A binder for this site has to cover a greasy patch with charged edges. Leucine, valine and methionine side chains from a helical stretch and the neighbouring strands offer plenty of surface to bury, but arginines, lysines and polar loops lie close by. The target was a polyketide cyclase/dehydrase/lipid transport protein from Intrasporangiaceae, possibly just one domain of it. All structures and binding outcomes here were computed, and none came from an experiment.

Target sequence: MARIQRIVTTDADPRRVHEYLADFTNATEWDHGTVSCELVSGDGGPGSVYRNTSEFGGREVEVMYTVQDVTYPKVELIGRNGKTSLHDRIRIDEHGEGSSVTYDAELTSSGLLRLAAPVMGLLFKRLADKTEQTLAQALGRL

Starting minibinder, 66 residues: DPDEENAAAMREMSRLAQRALETDDDEEAREILEEMEDLVERLPDDDDEAREQFRLFLRFVKLAVN

In silico complex, binder last:
């Protein structure tokens, strides 16, 4: 399918960074294109579900994210929309007095998106570049 | 055959997406995105699962372009 990894550094303390990212409602600030992200089930721990919504000149698209792990130093979620899954893995490491954040995202599909596989790699790289920029900006404001 | 129509439509969406990503011309990219939107709107209304997959794909393209 498609998998990308990006690394962002910030002067912010690793535990503050983890707290910020573990609250996935904050994705509206760092995840390029997300217009809302709300907790709809659970308390934010494993098994909790967020409704992540994007809108870009048209109808809204929802991805339902289920929390897998929010134990420091990790944040891991699996998003689903029909036959398509998005596996987000974030790890926060110490970097000097600040943090190094590794963002790993993988897309898999058993549906029609399989037929777009050649272009999905290119799409995912572009999305990763944009999210790296917005993530860096958000973490720089902590 | 609905499955064959959906497959053909997704291949066309993929060709349009590739053009939108490869062009240096912002106006051309916007025109291609509009063409993709029109294609999704012309899909039969009787297969919600397929339509949602096309909308998700179009979301990825729009986010990658903008």
């Amino acid at each position: 399918m498609a998998r990308i990894q990006r690394i962002v550094t910030t002067d912010a303390d690793p535990r503050r960074v983890h707290e910020y990212l573990a609250d996935f409602t904050n994705a509206t600030e760092w995840d390029h294109g997300t217009v809302s992200c709300e907790l709809v089930s659970g308390d934010g721990g494993p098994g909790s579900v967020y409704r992540n919504t994007s809108e870009f000149g048209g109808r809204e698209v929802e991805v339902m994210y289920t929390v897998q792990d929010v134990t420091y130093p990790k944040v891991e979620l699996i998003g689903r929309n029909g036959k398509t899954s998005l596996h987000d893995r974030i790890r926060i490491d110490e970097h000097g007095e600040g943090s190094s954040v590794t963002y790993d995202a993988e897309l898999t599909s058993s549906g029609l998106l399989r037929l777009a596989a050649p272009v999905m790699g290119l799409l995912f790289k572009r999305l990763a570049d944009k999210t790296e920029q917005t993530l860096a900006q958000a973490l720089g404001r902590l | 055959d609905p499955d064959e129509e959906n497959a053909a439509a997704m291949r066309e969406m993929s060709r349009l997406a590739q053009r939108a990503l490869e062009t240096d011309d912002d106006e051309e990219a916007r025109e291609i995105l509009e063409e993709m939107e029109d294609l999704v709107e012309r899909l039969p209304d009787d297969d919600d699962e397929a339509r949602e997959q096309f909308r998700l794909f179009l979301r990825f393209v729009k986010l990658a372009v903008n």

The binder began with helix 1 lying along the target's L112 to R126, while helix 3 placed L56, F57 and F60 against the hydrophobic patch. Mutations always refer to the binder, and each variant was compared with the parent, meaning the best design up to that point.

The first variant, R59→M in helix 3, was expected to be a stronger binder and became the parent. The arginine had hydrogen-bonded to the target's S54 and touched its V61. Methionine gave up that bond but lay across the target's S54, E55, R59, E60 and V61, and the binder's E37 gained a salt bridge to the target's R59. A flexible, uncharged chain probably suited this strand surface better than a positive charge near another arginine.

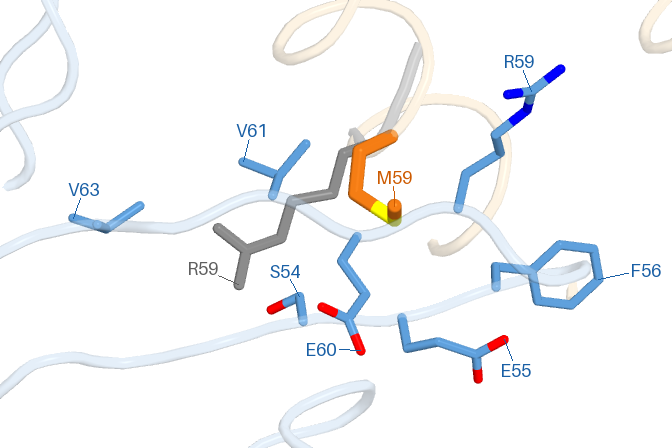
R59→M beside the target's S54, E55, R59, E60 and V61, with the old side chain gray, the new one orange and target residues blue. Here and below, any dashes link polar atoms that lie close in one sampled model; some don't hold up in repeat predictions, and the text doesn't count them.

Combining R11→K, A50→R, F57→L and V65→S gave what was expected to be a weaker binder. K11 and R50 made firmer contact with the target's L115 and L112, respectively. However, F57 had nestled among the target's L113, A116, V119, M120 and L123, and leucine only grazed them. Losing that ring was the likeliest cause, although it was not tested alone.

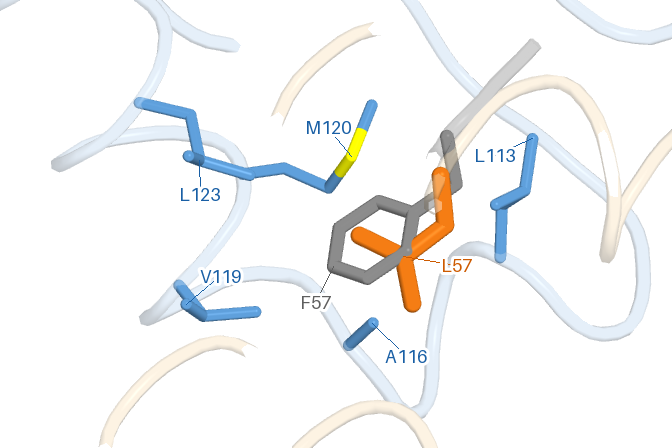
F57→L with the target's L113, A116, V119, M120 and L123.

With R55→A, predicted binding was essentially unchanged, so the parent stayed. The arginine had only brushed the target's V61, and alanine made similarly faint contact with the target's R59 and V61. This side chain apparently contributed little.

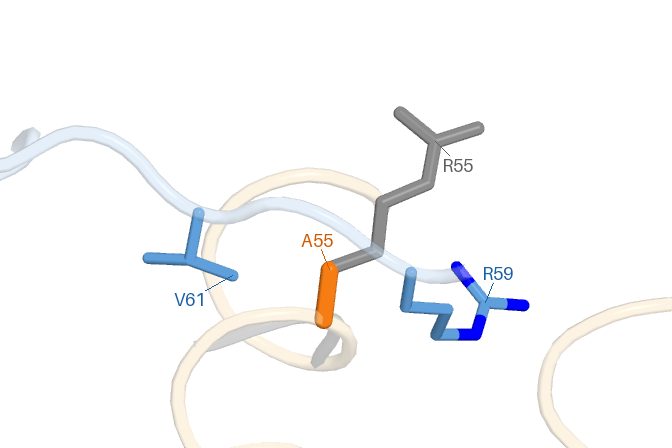
R55→A near the target's R59 and V61.

N6→S, Q53→I, M59→D and A64→Q together were expected to make a much weaker binder. Aspartate formed a salt bridge with the target's R59 but lost methionine's broad strand coverage, and the binder's E37 and E41 lost their own bridges to that arginine. I53 could not reproduce glutamine's hydrogen bond to the target's L112 backbone, while Q64 shifted from the target's L127 to L123 and R126. The new ion pair seemingly could not repay those losses.

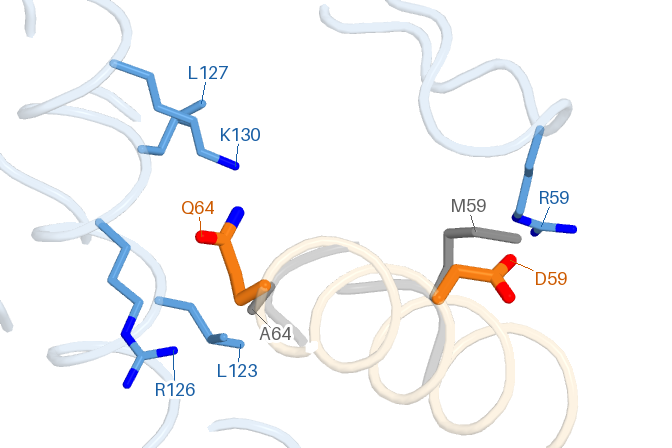
M59→D and A64→Q with the target's R59, L123, R126 and L127, the old binder laid onto the new pose.

The single mutation L63→F was also expected to give a much weaker binder. Near the end of helix 3, leucine had rested against the target's G33 and made a backbone hydrogen bond to H32. Phenylalanine reached the target's H32, F56 and L127, but the bond disappeared, as did helix 1's contacts with the target's V119. The ring may have pushed the binder out of position.

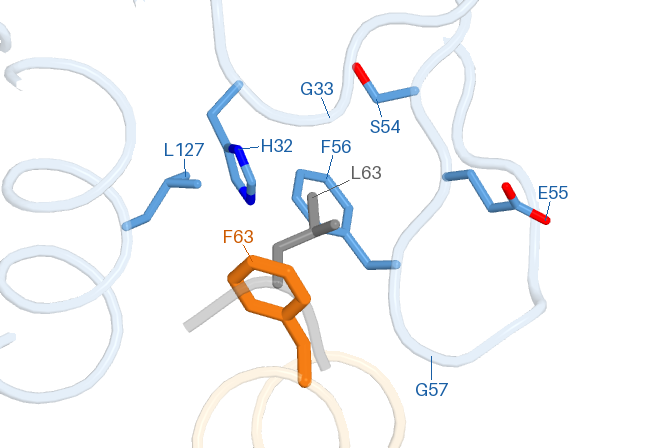
L63→F among the target's H32, G33, F56 and L127.

Next came A50→V, F60→Y, L63→A and V65→A, expected to be a far weaker binder than the parent. F60 had sat against the target's L86, L107, L123 and L127. Tyrosine hydrogen-bonded to the target's T84 and touched M120, keeping only L127 of the old set. A63 lost the backbone bond to the target's H32. Either that loss or a hydroxyl in an oily pocket could have been responsible.

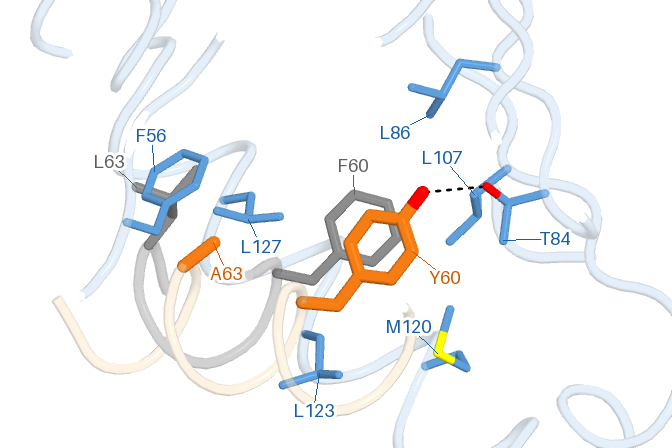
F60→Y and L63→A with the target's F56, T84, L86, L107 and L127.

For A7→I, M10→W, A64→I and V65→D, the expectation was a much weaker binder. The complex could not be modelled reliably, so the new contacts were unknown. In the parent, M10 had lain against the target's L112 and L115, and A64 against L127. Crowding by larger side chains was plausible, but only a guess.

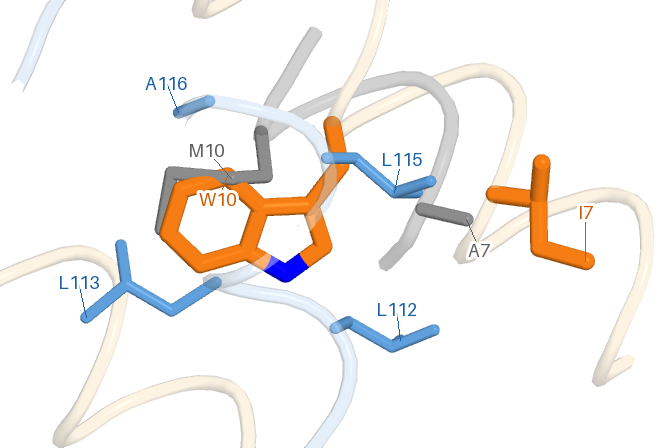
M10→W and A7→I near the target's L112, L113, L115 and A116.

A variant carrying A7→V, E52→F, V61→T and A64→G was expected to bind about as well as the parent and was not kept. F52 traded a hydrogen bond to the target's N81 for broader contact with its V61, V63, N81 and T84. Meanwhile T61 loosened its hold on the target's L123, and G64 exchanged contact with L127 for a backbone bond to R126. Gains and losses may have cancelled.

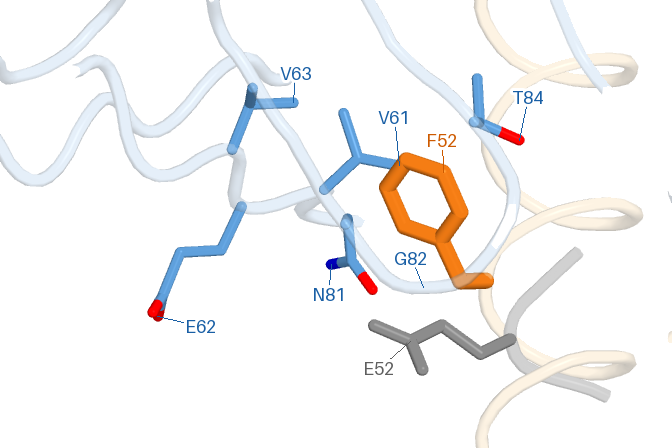
E52→F beside the target's V61, V63, N81 and T84.

M10→L, E22→F, A64→F and N66→Y produced a design expected to be a far weaker binder. L10 slid from the target's L112 toward A116, and F64 left L127 for R126 and K130. F22 found no lasting partner, and Y66 touched the target's F56 just as asparagine had. The binder's S14 and A17 also lost their contacts, suggesting that helix 1 sat less well.

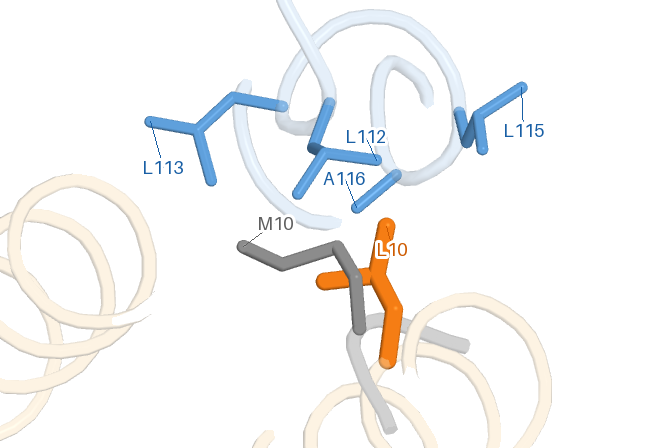
M10→L with the target's L112, L113, L115 and A116.

E41→D, in helix 2, made no real difference to predicted binding and was set aside. Both acids formed a salt bridge with the target's R59, whose long, flexible side chain could presumably accommodate either length.

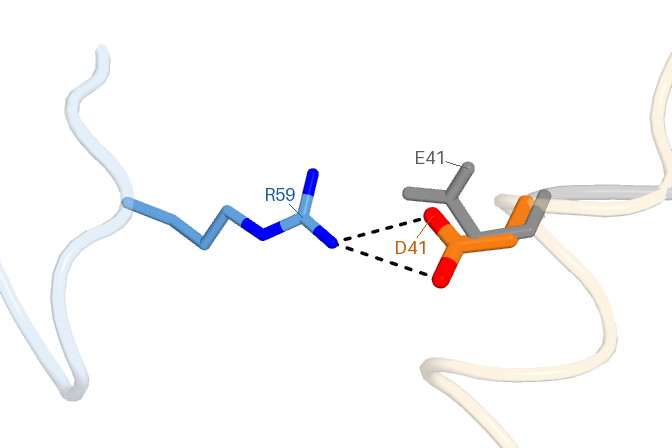
E41→D next to the target's R59.

The set N6→D, L21→M, A50→N and A64→Y was expected to yield a much weaker binder. M21 kept leucine's contacts with the target's L122 and L123 but lost the backbone bond to R126. Y64 lay against the target's L123 and R126 instead of L127, while D6 and N50 both touched L112. A ring replacing alanine might have wedged the helices apart, though the four mutations could not be separated.

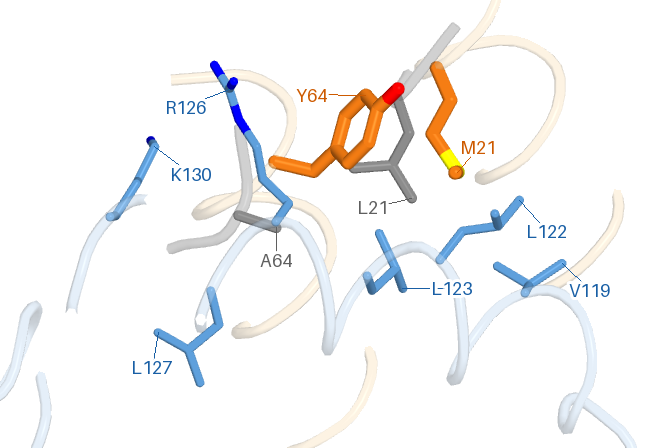
L21→M and A64→Y with the target's L122, L123, R126 and L127.

L63→N alone was expected to be neither a stronger nor a weaker binder, and the parent was retained. Asparagine gave up contact with the target's G33 but preserved the backbone bond to H32, which phenylalanine and alanine had both lost. That bond seemed to matter more here than a hydrophobic side chain.

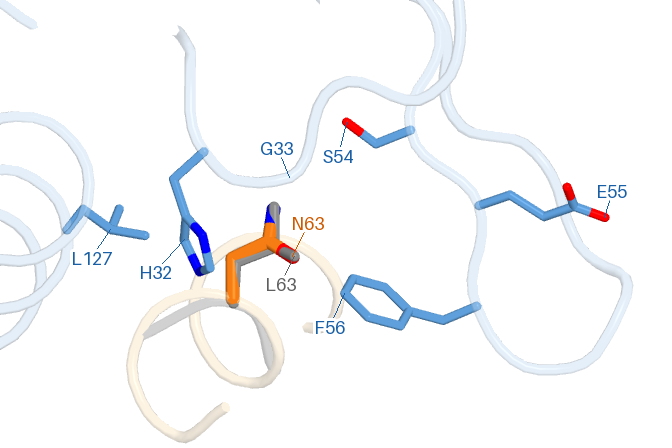
L63→N beside the target's H32 and G33.

A weaker binder was expected from R55→Y, L56→F, M59→Q and L63→Y. Of methionine's strand contacts, Q59 retained only the target's V61. Y63 hydrogen-bonded to the target's S54 and G33 backbone but lost the bond to H32. The binder's F56 touched the target's N81 and T84, as leucine had, and Y55 leaned on the target's R59. The changes at 59 and 63 were the more likely culprits.

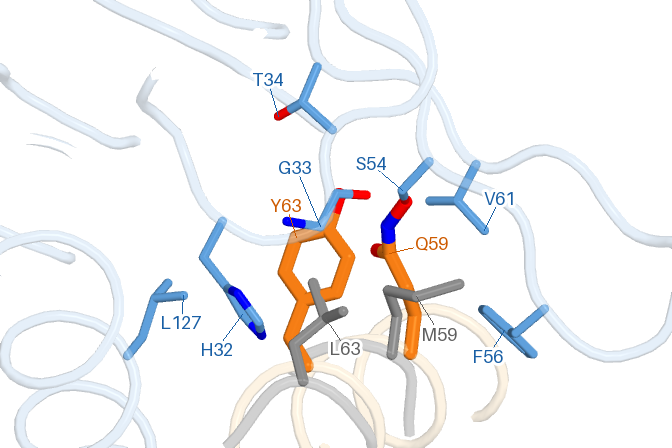
L63→Y and M59→Q with the target's H32, G33, S54 and V61.

L56→F, F60→V, K62→Y and L63→N together were expected to be a stronger binder, and this variant became the parent. The binder's F56 now reached beyond the target's N81 and T84 to L86, L107 and L113. V60 touched only the target's L123, leaving L86 and L107, the old ring's partners, to the new ring. Y62 lay against the target's F56 and G57, and N63 kept the bond to H32.

Shrinking position 60 probably made room for the phenylalanine at 56, which had not reached so far with F60 present. No variant isolated that pair, however, so Y62 may have shared the credit.

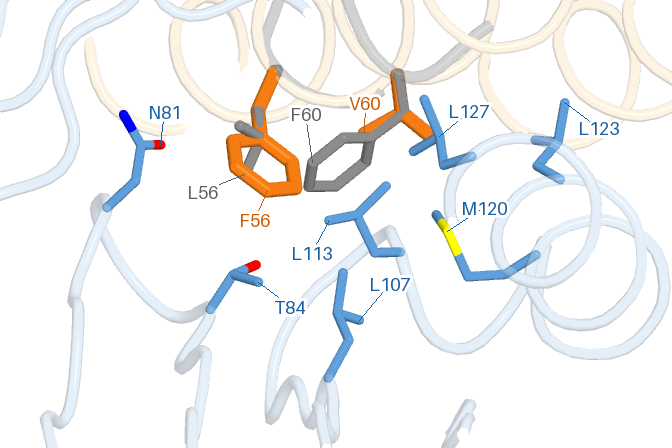
L56→F and F60→V with the target's N81, T84, L107, L113 and L123.

On this new parent, D3→R was expected to bind much the same and was not adopted. Neither residue made steady contact from the start of helix 1, which probably explained why reversing the charge mattered so little.

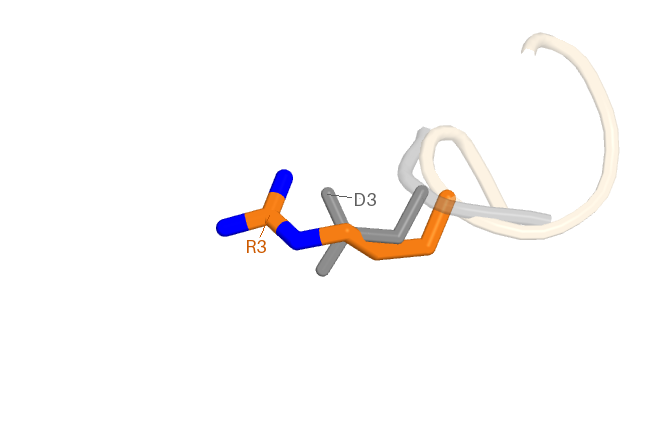
D3→R, with no target residue close enough to be drawn.

E37→S likewise left predicted binding about level and was dropped. In this parent, the helix 2 glutamate only skimmed the target's G57. Serine gained a hydrogen bond to the target's R59, but such bonds at an interface edge often earn little because water competes for them.

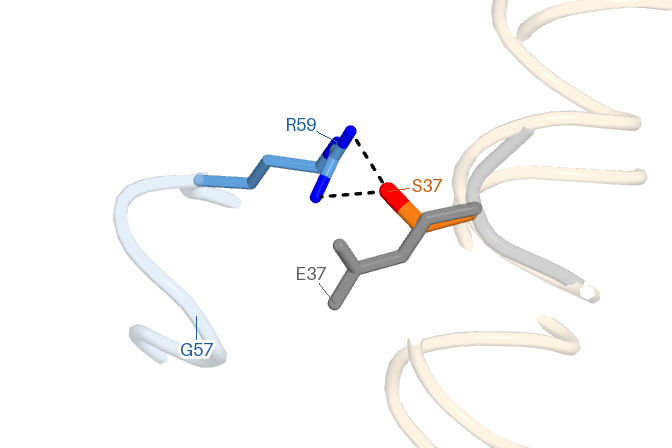
E37→S near the target's G57 and R59.

With N6→H, L21→F, E41→P and V65→D, the design was expected to be a much weaker binder. No trustworthy binding arrangement emerged, so contacts could not explain the result. Proline removed the acid that had paired with the target's R59 and may have disrupted helix 2, while phenylalanine may have been too bulky for L21's place beside the target's L122 and L123.

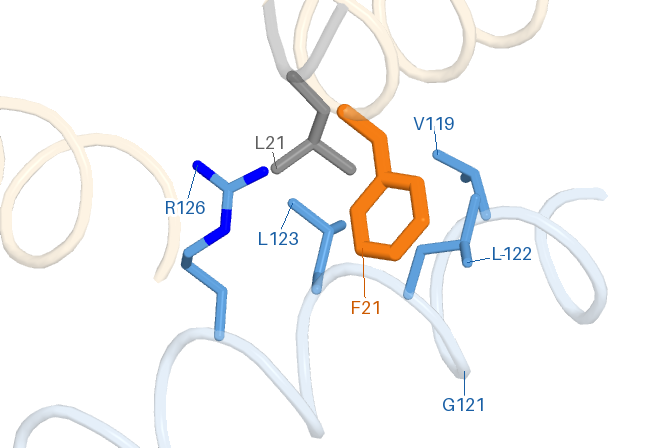
L21→F near the target's L122, L123 and R126, the variant laid onto the earlier design's pose.

The best design overall carried L56→F, R59→M, F60→V, K62→Y and L63→N. It was expected to be a far stronger binder than the starting design, and its interface was modelled with confidence.

Final sequence: DPDEENAAAMREMSRLAQRALETDDDEEAREILEEMEDLVERLPDDDDEAREQFRFFLMVVYNAVN

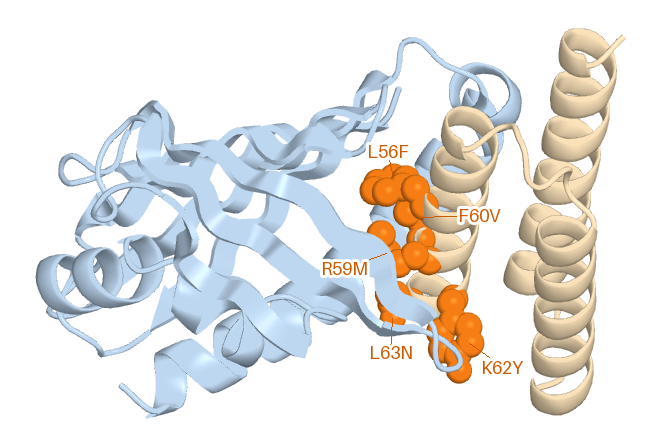
The final complex, with the target pale blue, the binder pale orange and side chains that differ from the start as orange spheres.

The predictions favored a hydrophobic core on helix 3: an aromatic ring at 57 against the target's A116 to L123, and another at 56 reaching its L86 and L107, paired with a small residue at 60. They favored methionine at 59 across the strands, and leucine or asparagine at 63, preserving the backbone bond to the target's H32. In support, the binder's M10 and L21 lined the target's helical stretch, Q53 bonded to its L112 backbone, Y62 covered its F56, and an acid at 41 met its R59.

The clearest things to avoid were phenylalanine at 63 and arginine at 59. Larger residues at 64, leucine at 57 and aspartate at 65 appeared only in variants predicted to be weaker, but always alongside other mutations, so those warnings were less certain. The substitutions tried at 3, 37 and 55 hardly changed predicted binding.